# A nanobody against the strand face of a Chloroflexota thioesterase-like protein

A glutamate stood out at this site, a charged side chain on a stretch of β-strands that also presented serines, threonines and hydrophobic residues. It belonged to the target, a fluoroacetyl-CoA-specific thioesterase-like domain-containing protein from Chloroflexota, and the binder was a 118-residue nanobody. However plausible they seem, all the structures and binding effects described here were computed, and none was measured.

Target sequence: MLAKEFKIGELYSTTFTVTNDMTINRSGRQNAEVLSTPSLLNLMEMCTIEASDQYLNDEYTTVGYAVDKMRHLAPTLPGGTVKISATLTNVDNNKLTYSIEATEEGKNIGFAIHKRAIIPK

Starting nanobody: EVQLVESGGGLVQPGGSLTLSCAASGSTSGILTLAWYRQAPGKKRELVAGIVSFGITFYMDSVKGRFTISRDNAKNSVYLQMNSLRAEDTAVYYCAALSVRNVDDPYWGQGTLVTVSS

Predicted structure:
């Protein structure tokens, strides 16, 4: 199962540039596109997939099964750079818990807790 | 650049309590997690407890229920309340500030010695 030992407290980070397909414009006004909350959550999940894969051999993968306490605290425009940082906060058998923080230029734009389960491919 | 200053170490009896403090200063905006590590003689430095920027805590198994980490963002400080101390908790305790830039090279304090002995 493991390619390396789990490290509680290990931080993994990924940077994303917001593209128009990640945005929503509910008002219809010009230049009112902002990163959607579902797209921010997708970026958070993508970061945790990469973070968890580093512990696994080629026969195993993960599936997400819970998102807790998700908050989207500030808007991000197309072209904005979002940093997603995931900390492994718990391991319980085949279940991994990540605490995730999203920032733009050092400013907090969101957070979540995400749980993934290790499964055979 | 981040500077970390620990305090509160000392000699304590088994079953006793001690509070460690760590003050962070400098360029703290890039810090996501504040943590306590410890190193006993002849052993590798090990994680004790950590707290992420939005308040979720995590602990090594042997200290769960005995130690509590907390964070005061107004003072840029992190604390470790250590209760029910045991001889195996004897170590130099280090404050660490983890950032995405330096995942394998955190900022470290100077360390504070905790000795648990009769």
């Amino acid at each position: 199962m493991l390619a390396k030992e789990f490290k509680i407290g290990e931080l993994y980070s990924t940077t994303f540039t917001v593209t128009n397909d990640m945005t929503i414009n509910r008002s219809g006004r010009q230049n009112a596109e902002v990163l959607s909350t579902p797209s921010l959550l997708n970026l958070m999940e993508m970061c945790t997939i990469e973070a968890s894969d580093q512990y696994l051999n080629d026969e195993y993968t993960t599936v997400g099964y819970a998102v807790d306490k998700m908050r989207h605290l500030a808007p991000t425009l197309p072209g904005g750079t979002v940093k997603i940082s995931a900390t492994l906060t718990n391991v319980d058998n085949n279940k991994l818990t990540y605490s995730i923080e999203a920032t733009e230029e050092g400013k907090n734009i969101g957070f979540a807790i995400h749980k993934r389960a290790i499964i055979p491919k | 650049e981040v500077q970390l200053v620990e305090s509160g170490g000392g000699l304590v009896q088994p079953g006793g309590s001690l509070t460690l403090s760590c003050a962070a200063s400098g360029s703290t905006s890039g810090i996501l997690t504040l943590a306590w590590y410890r190193q006993a003689p002849g052993k590798k430095r090990e994680l004790v407890a950590g707290i992420v920027s939005f308040g979720i805590t995590f602990y090594m198994d042997s200290v769960k229920g005995r130690f509590t980490i907390s964070r005061d963002n107004a003072k840029n400080s992190v604390y470790l309340q250590m209760n029910s101390l045991r001889a195996e908790d004897t170590a130099v305790y280090y404050c660490a500030a983890l950032s995405v830039r330096n995942v394998d090279d955190p900022y470290w304090g100077q360390g504070t010695l905790v000795t648990v002995s009769s």

Numbering runs sequentially along each chain and follows no antibody scheme. In the starting model the glutamate, target E101, was hydrogen-bonded to binder S53 and flanked by binder L32 and F54. CDR2 supplied most of the interface, stretching from target F111 and I113 across to I8 and G9. Framework residue L47 also rested on target I8, while CDR3 reached target L11 and K83.

## V100L

For predicted binding to the target, V100L was very harmful. The valine, in CDR3, had packed against target K83, but with leucine the nanobody could no longer be placed reliably. The longer, differently branched side chain may not have fitted there. The starting design remained the current lead.

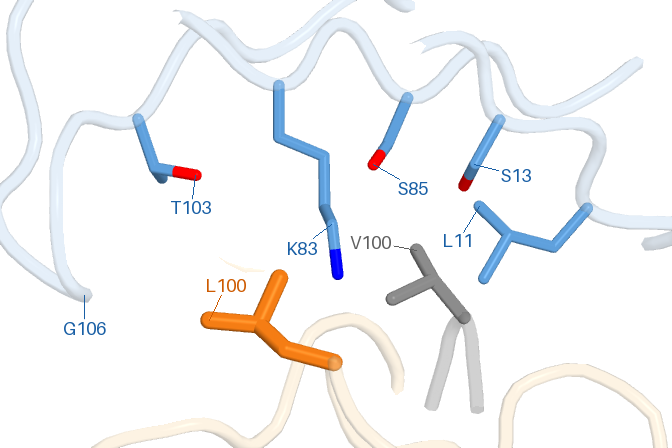
V100L, with the variant laid onto the earlier pose, showing the old side chain in gray, the new one in orange and target residues, including K83, S85 and T103, in blue. Only one of the repeated predictions is pictured each time, with dashes for its possible hydrogen bonds; the discussion ignores those that don't recur across predictions.

## V103T

V103T raised this binder's predicted affinity. This CDR3 position lay against target L11 both before and after. Threonine keeps the branched shape of valine while trading a methyl for a hydroxyl, which might suit a partly exposed spot, but the contacts did not explain the gain. The candidate became the current lead.

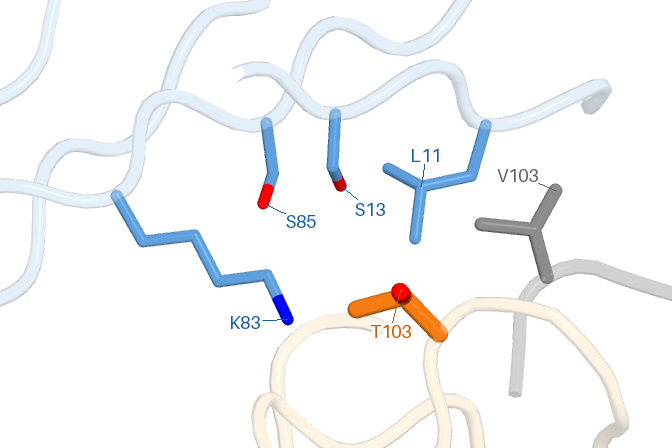
V103T near target L11, S13, K83 and S85, with the old binder laid onto the new pose.

## I56L

The takeaway for I56L was that modelled binding deteriorated sharply. In the current lead, this CDR2 isoleucine sat against target T89 and I113, whereas its isomer gave no trustworthy complex. Since size and hydrophobicity hardly changed, the position of the branch was the likely cause. Isoleucine was retained.

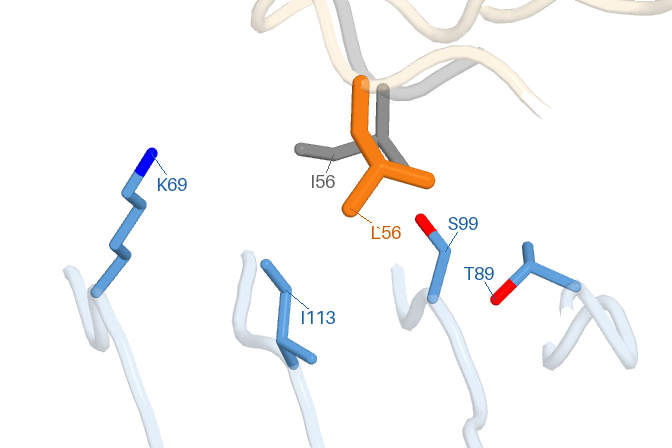
I56L beside target K69, T89, S99 and I113.

## L98K

L98K was predicted to be an improvement. The CDR3 leucine had packed against target L11. Lysine preserved that contact and added a hydrogen bond to the backbone of target G9, while binder L32 also came to rest on L11. Lysine's long hydrocarbon stem can cover a hydrophobic neighbour while its charged tip reaches polar surroundings, which probably suited this spot. The mutation joined V103T in the current lead.

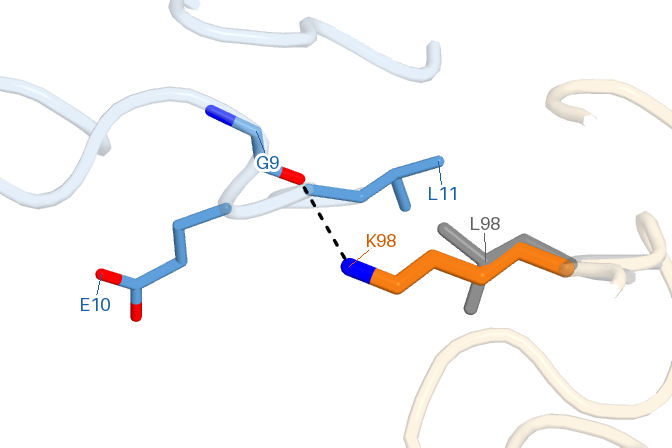
L98K alongside target G9, E10 and L11.

## F54Y

With F54Y, recognition of the target was expected to deteriorate severely. The CDR2 phenylalanine had nestled among target S99, E101, F111 and A112. Tyrosine still met E101 and F111, but exchanged the others for target L73 and N108, forming a hydrogen bond to the latter. Meanwhile, binder S53 lost its backbone hydrogen bond to target E101. The hydroxyl seemed to have gained a partner at the price of displacing the loop, and the candidate was dropped.

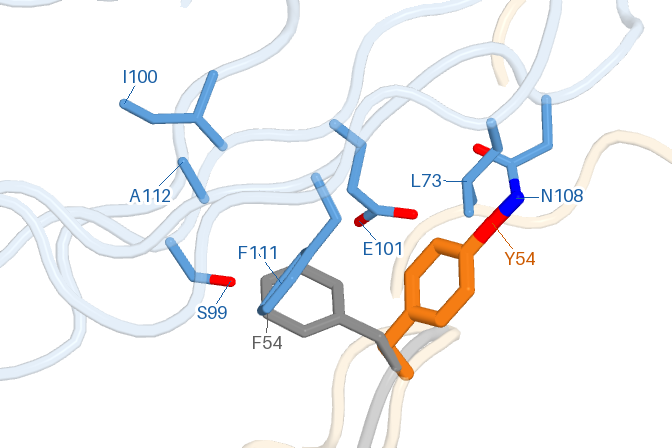
F54Y among target L73, S99, E101, N108, F111 and A112.

## F58G

The call for F58G was that computed binding fell steeply. This CDR2 ring had spanned target I8, G9, T87 and T89, and without it no dependable binding arrangement emerged. Glycine removes the side chain and loosens the backbone, and either effect could have cost the nanobody an anchor. F58 stayed.

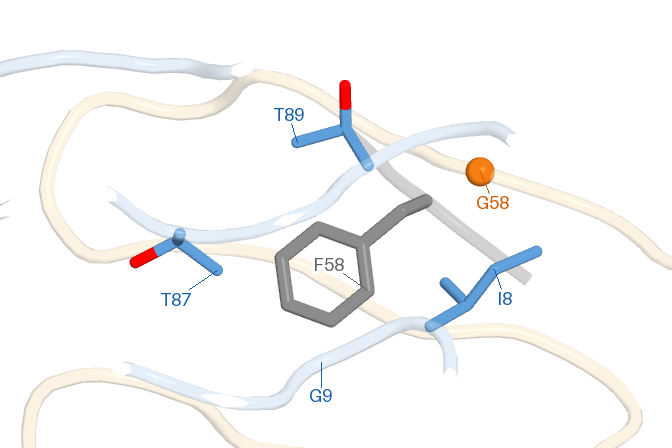
F58G facing target I8, G9, T87 and T89.

## L32E

For binding to the target, L32E was predicted to be highly damaging. The CDR1 leucine had lain against target L11 and E101, and the glutamate version found no convincing position on the target. A carboxylate would plausibly repel E101 and make a poor partner for L11. The mutation was not kept.

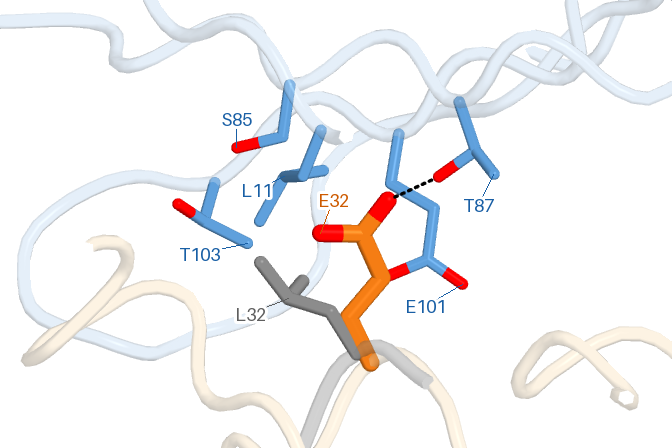
L32E near target L11, T87 and E101.

## V52L

V52L greatly lowered the binder's expected affinity. The valine, in CDR2, had fitted against target T87 and S99, but leucine left the placement of the nanobody uncertain. Those short target side chains probably let the loop approach closely, with little room for an extra carbon. The current lead kept its valine.

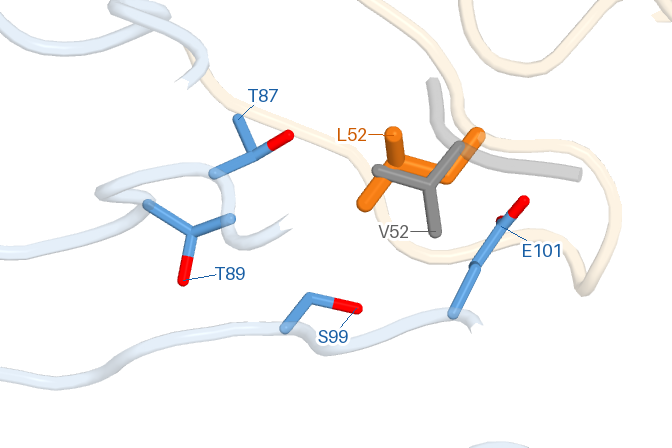
V52L opposite target T87, T89, S99 and E101.

## K98S

For K98S, the takeaway was weaker predicted binding. Lysine had bonded to the backbone of target G9 and covered target L11. Serine lost the bond and only grazed L11, and binder L32 also lost its contact with that leucine. Serine was apparently too short to reach across, so K98 was retained.

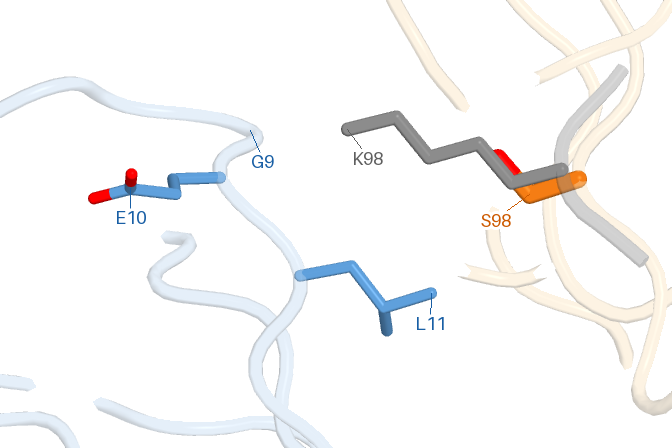
K98S next to target G9, E10 and L11.

## I56E

I56E was likely an improvement, going by the prediction. The isoleucine had leaned on target I113, and glutamate kept that contact while forming a salt bridge with target K69. Binder F54 gained a contact with I113 too, although binder L32 drew away from target L11 and binder V52 from target T87. Pairing the charges appeared to outweigh those losses. The current lead now carried I56E/L98K/V103T.

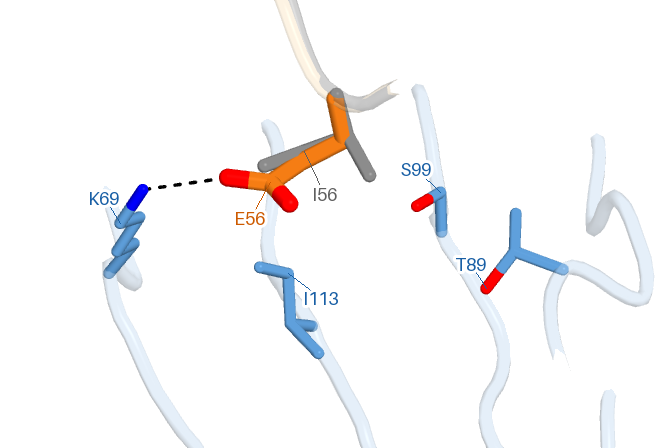
I56E with target K69, T89, S99 and I113.

## S53N

Once S53N was made, modelled recognition of the target deteriorated. The CDR2 serine had held target E101 through both its backbone and its hydroxyl, whereas asparagine scarcely reached it. Asparagine can also donate hydrogen bonds, so the trouble was probably geometric, with the larger amide unable to sit where the hydroxyl had. The candidate was set aside.

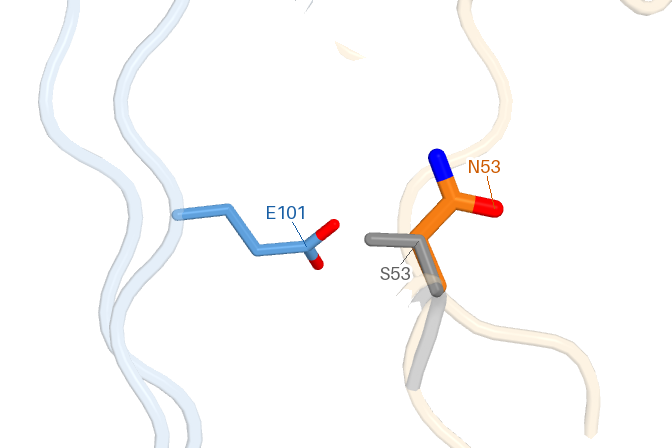
S53N beside target E101.

## E56F

The call on E56F was a large drop in predicted binding. Phenylalanine packed against target T89 and I113 but gave up the salt bridge to K69, and binder V52 and F54 both came away from target S99. Added hydrophobic surface evidently did not make up for the missing charge and the disturbed neighbours. E56 stayed in the current lead.

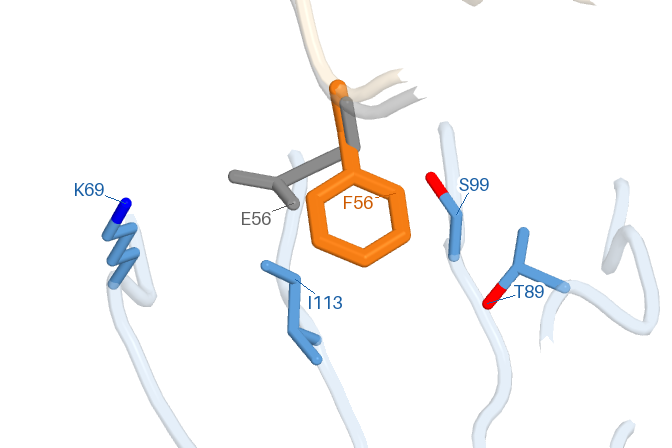
E56F among target K69, T89, S99 and I113.

## T33V

For computed binding to the target, T33V was inconsequential. Threonine and valine alike only brushed target L11, T87 and E101 from this CDR1 position, suggesting that the hydroxyl contributed little. Binder L32 regained its contact with target L11 without evident benefit. The mutation was not carried forward.

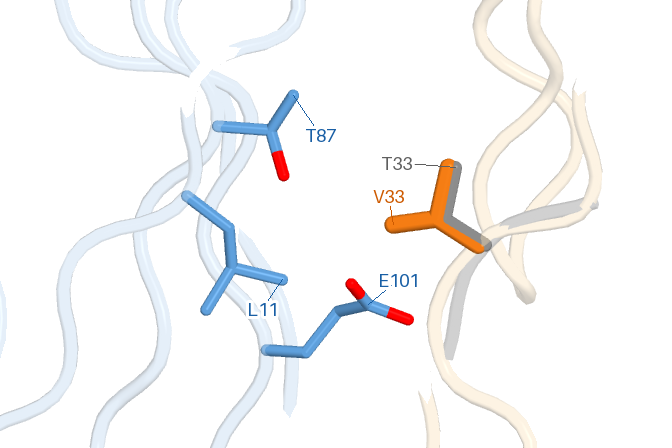
T33V near target L11, T87 and E101.

## E56W

E56W cut the binder's predicted affinity substantially. Tryptophan lay against target K69 and I113 but could not replace the salt bridge. Elsewhere, binder L32 picked up target L11, while binder V100 lost its packing against target T103. Taken with E56F, this suggested that the position rewarded a complementary charge over aromatic bulk. Glutamate was kept.

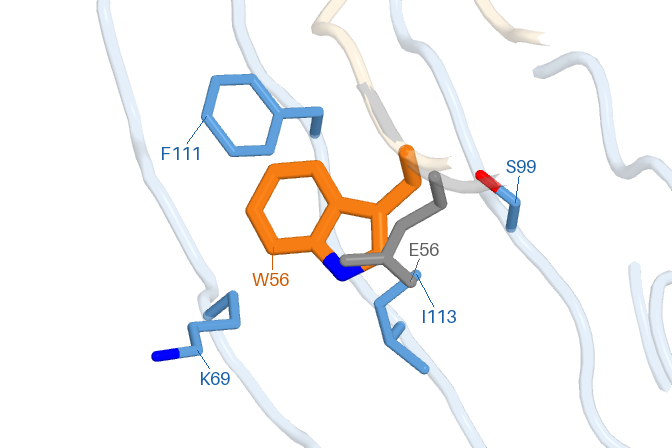
E56W beside target K69, S99, F111 and I113.

## K98R

The takeaway for K98R was that modelled binding held steady. Arginine still packed against target L11 but lacked the hydrogen bond to the G9 backbone, so that bond was probably not essential. A long, positively charged side chain fitted all the results better, since leucine and serine had both trailed lysine. The current lead kept K98.

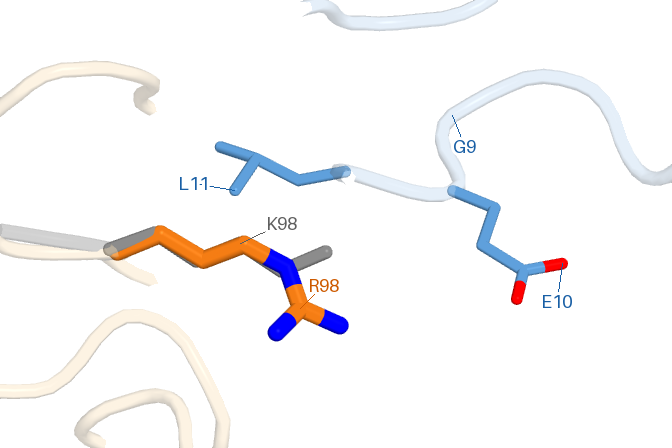
K98R alongside target G9, E10 and L11.

## F58Y

F58Y came out as a wash in the prediction. Tyrosine covered target I8, G9, T87 and T89 just as phenylalanine had. Set against the glycine result, this pointed to the ring as the useful feature, with room for a hydroxyl that binder position 54 had not tolerated. Phenylalanine was left in place.

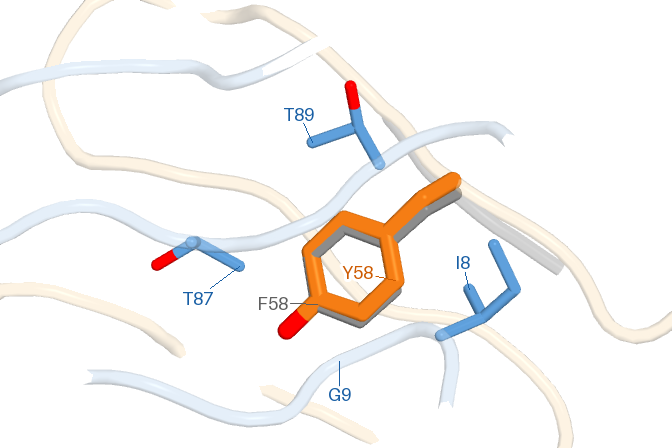
F58Y facing target I8, G9, T87 and T89.

## L32Y

With L32Y, recognition of the target was predicted to worsen greatly. Leucine had contacted target E101 in the current lead, and tyrosine touched both E101 and L11, so the contacts did not account for the decline. The bulky ring may have been hard to accommodate. The candidate was dropped.

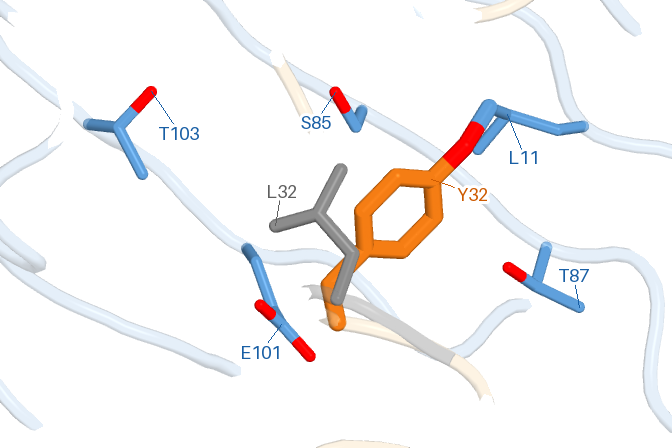
L32Y near target L11, S85, T87 and E101.

## F54S

The call for F54S was that expected binding went far down. Phenylalanine had covered target S99, E101, F111 and I113, of which serine retained only F111. Binder V52 settled onto target T87 and binder E56 onto target S99, but these contacts seemed a poor substitute for the broad face of the ring. F54 was retained.

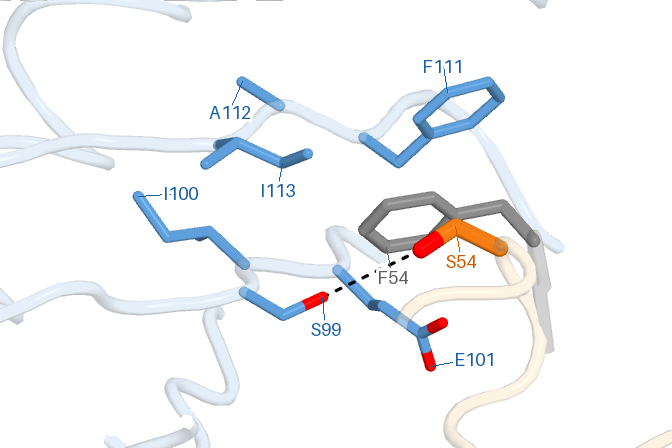
F54S among target S99, E101, F111 and I113.

## I56E/L98K/V103T

The best design overall carried I56E/L98K/V103T. Its predicted binding was far better than that of the starting nanobody, and its interface was modelled with confidence.

Final nanobody: EVQLVESGGGLVQPGGSLTLSCAASGSTSGILTLAWYRQAPGKKRELVAGIVSFGETFYMDSVKGRFTISRDNAKNSVYLQMNSLRAEDTAVYYCAAKSVRNTDDPYWGQGTLVTVSS

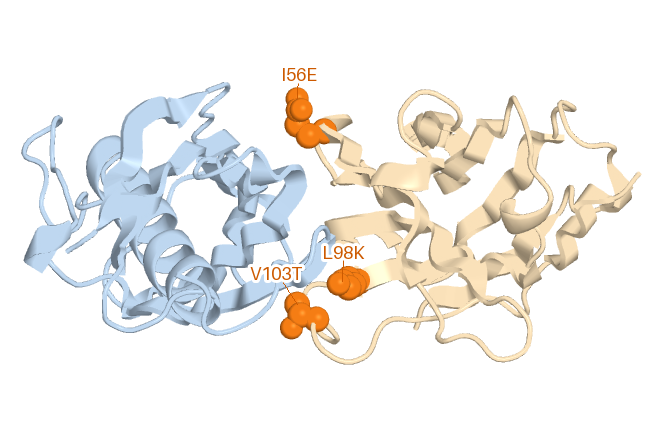
The whole final complex, with the target in pale blue, the binder in pale orange and the side chains of I56E/L98K/V103T as orange spheres.

The predictions favored an interface carried mainly by a closely fitted CDR2. That meant a compact valine at binder position 52 against target S99, a serine at 53 to hydrogen-bond with target E101, and a phenylalanine at 54 over the patch around target F111. Binder position 56 did best with a glutamate paired to target K69, and position 58 accepted either phenylalanine or tyrosine across target I8, G9, T87 and T89.

Around that core, the models preferred leucine at binder position 32, a long basic residue at 98 and threonine at 103, the last two lying on target L11. Valine was favored over leucine at binder position 100, where it ended with a backbone hydrogen bond to target K83 and a contact with target T103. Binder position 33 took threonine or valine equally, and framework L47 lay on target I8 but was never varied.

The changes to avoid in the binder, on these predictions, were removing the ring at 54 or 58, enlarging 52, 53 or 54, shortening 98, placing leucine or an aromatic residue at 56, and placing glutamate or tyrosine at 32. Extra hydrophobic bulk brought no predicted gain on this face, which favored a close fit supported by well-placed polar and charged side chains.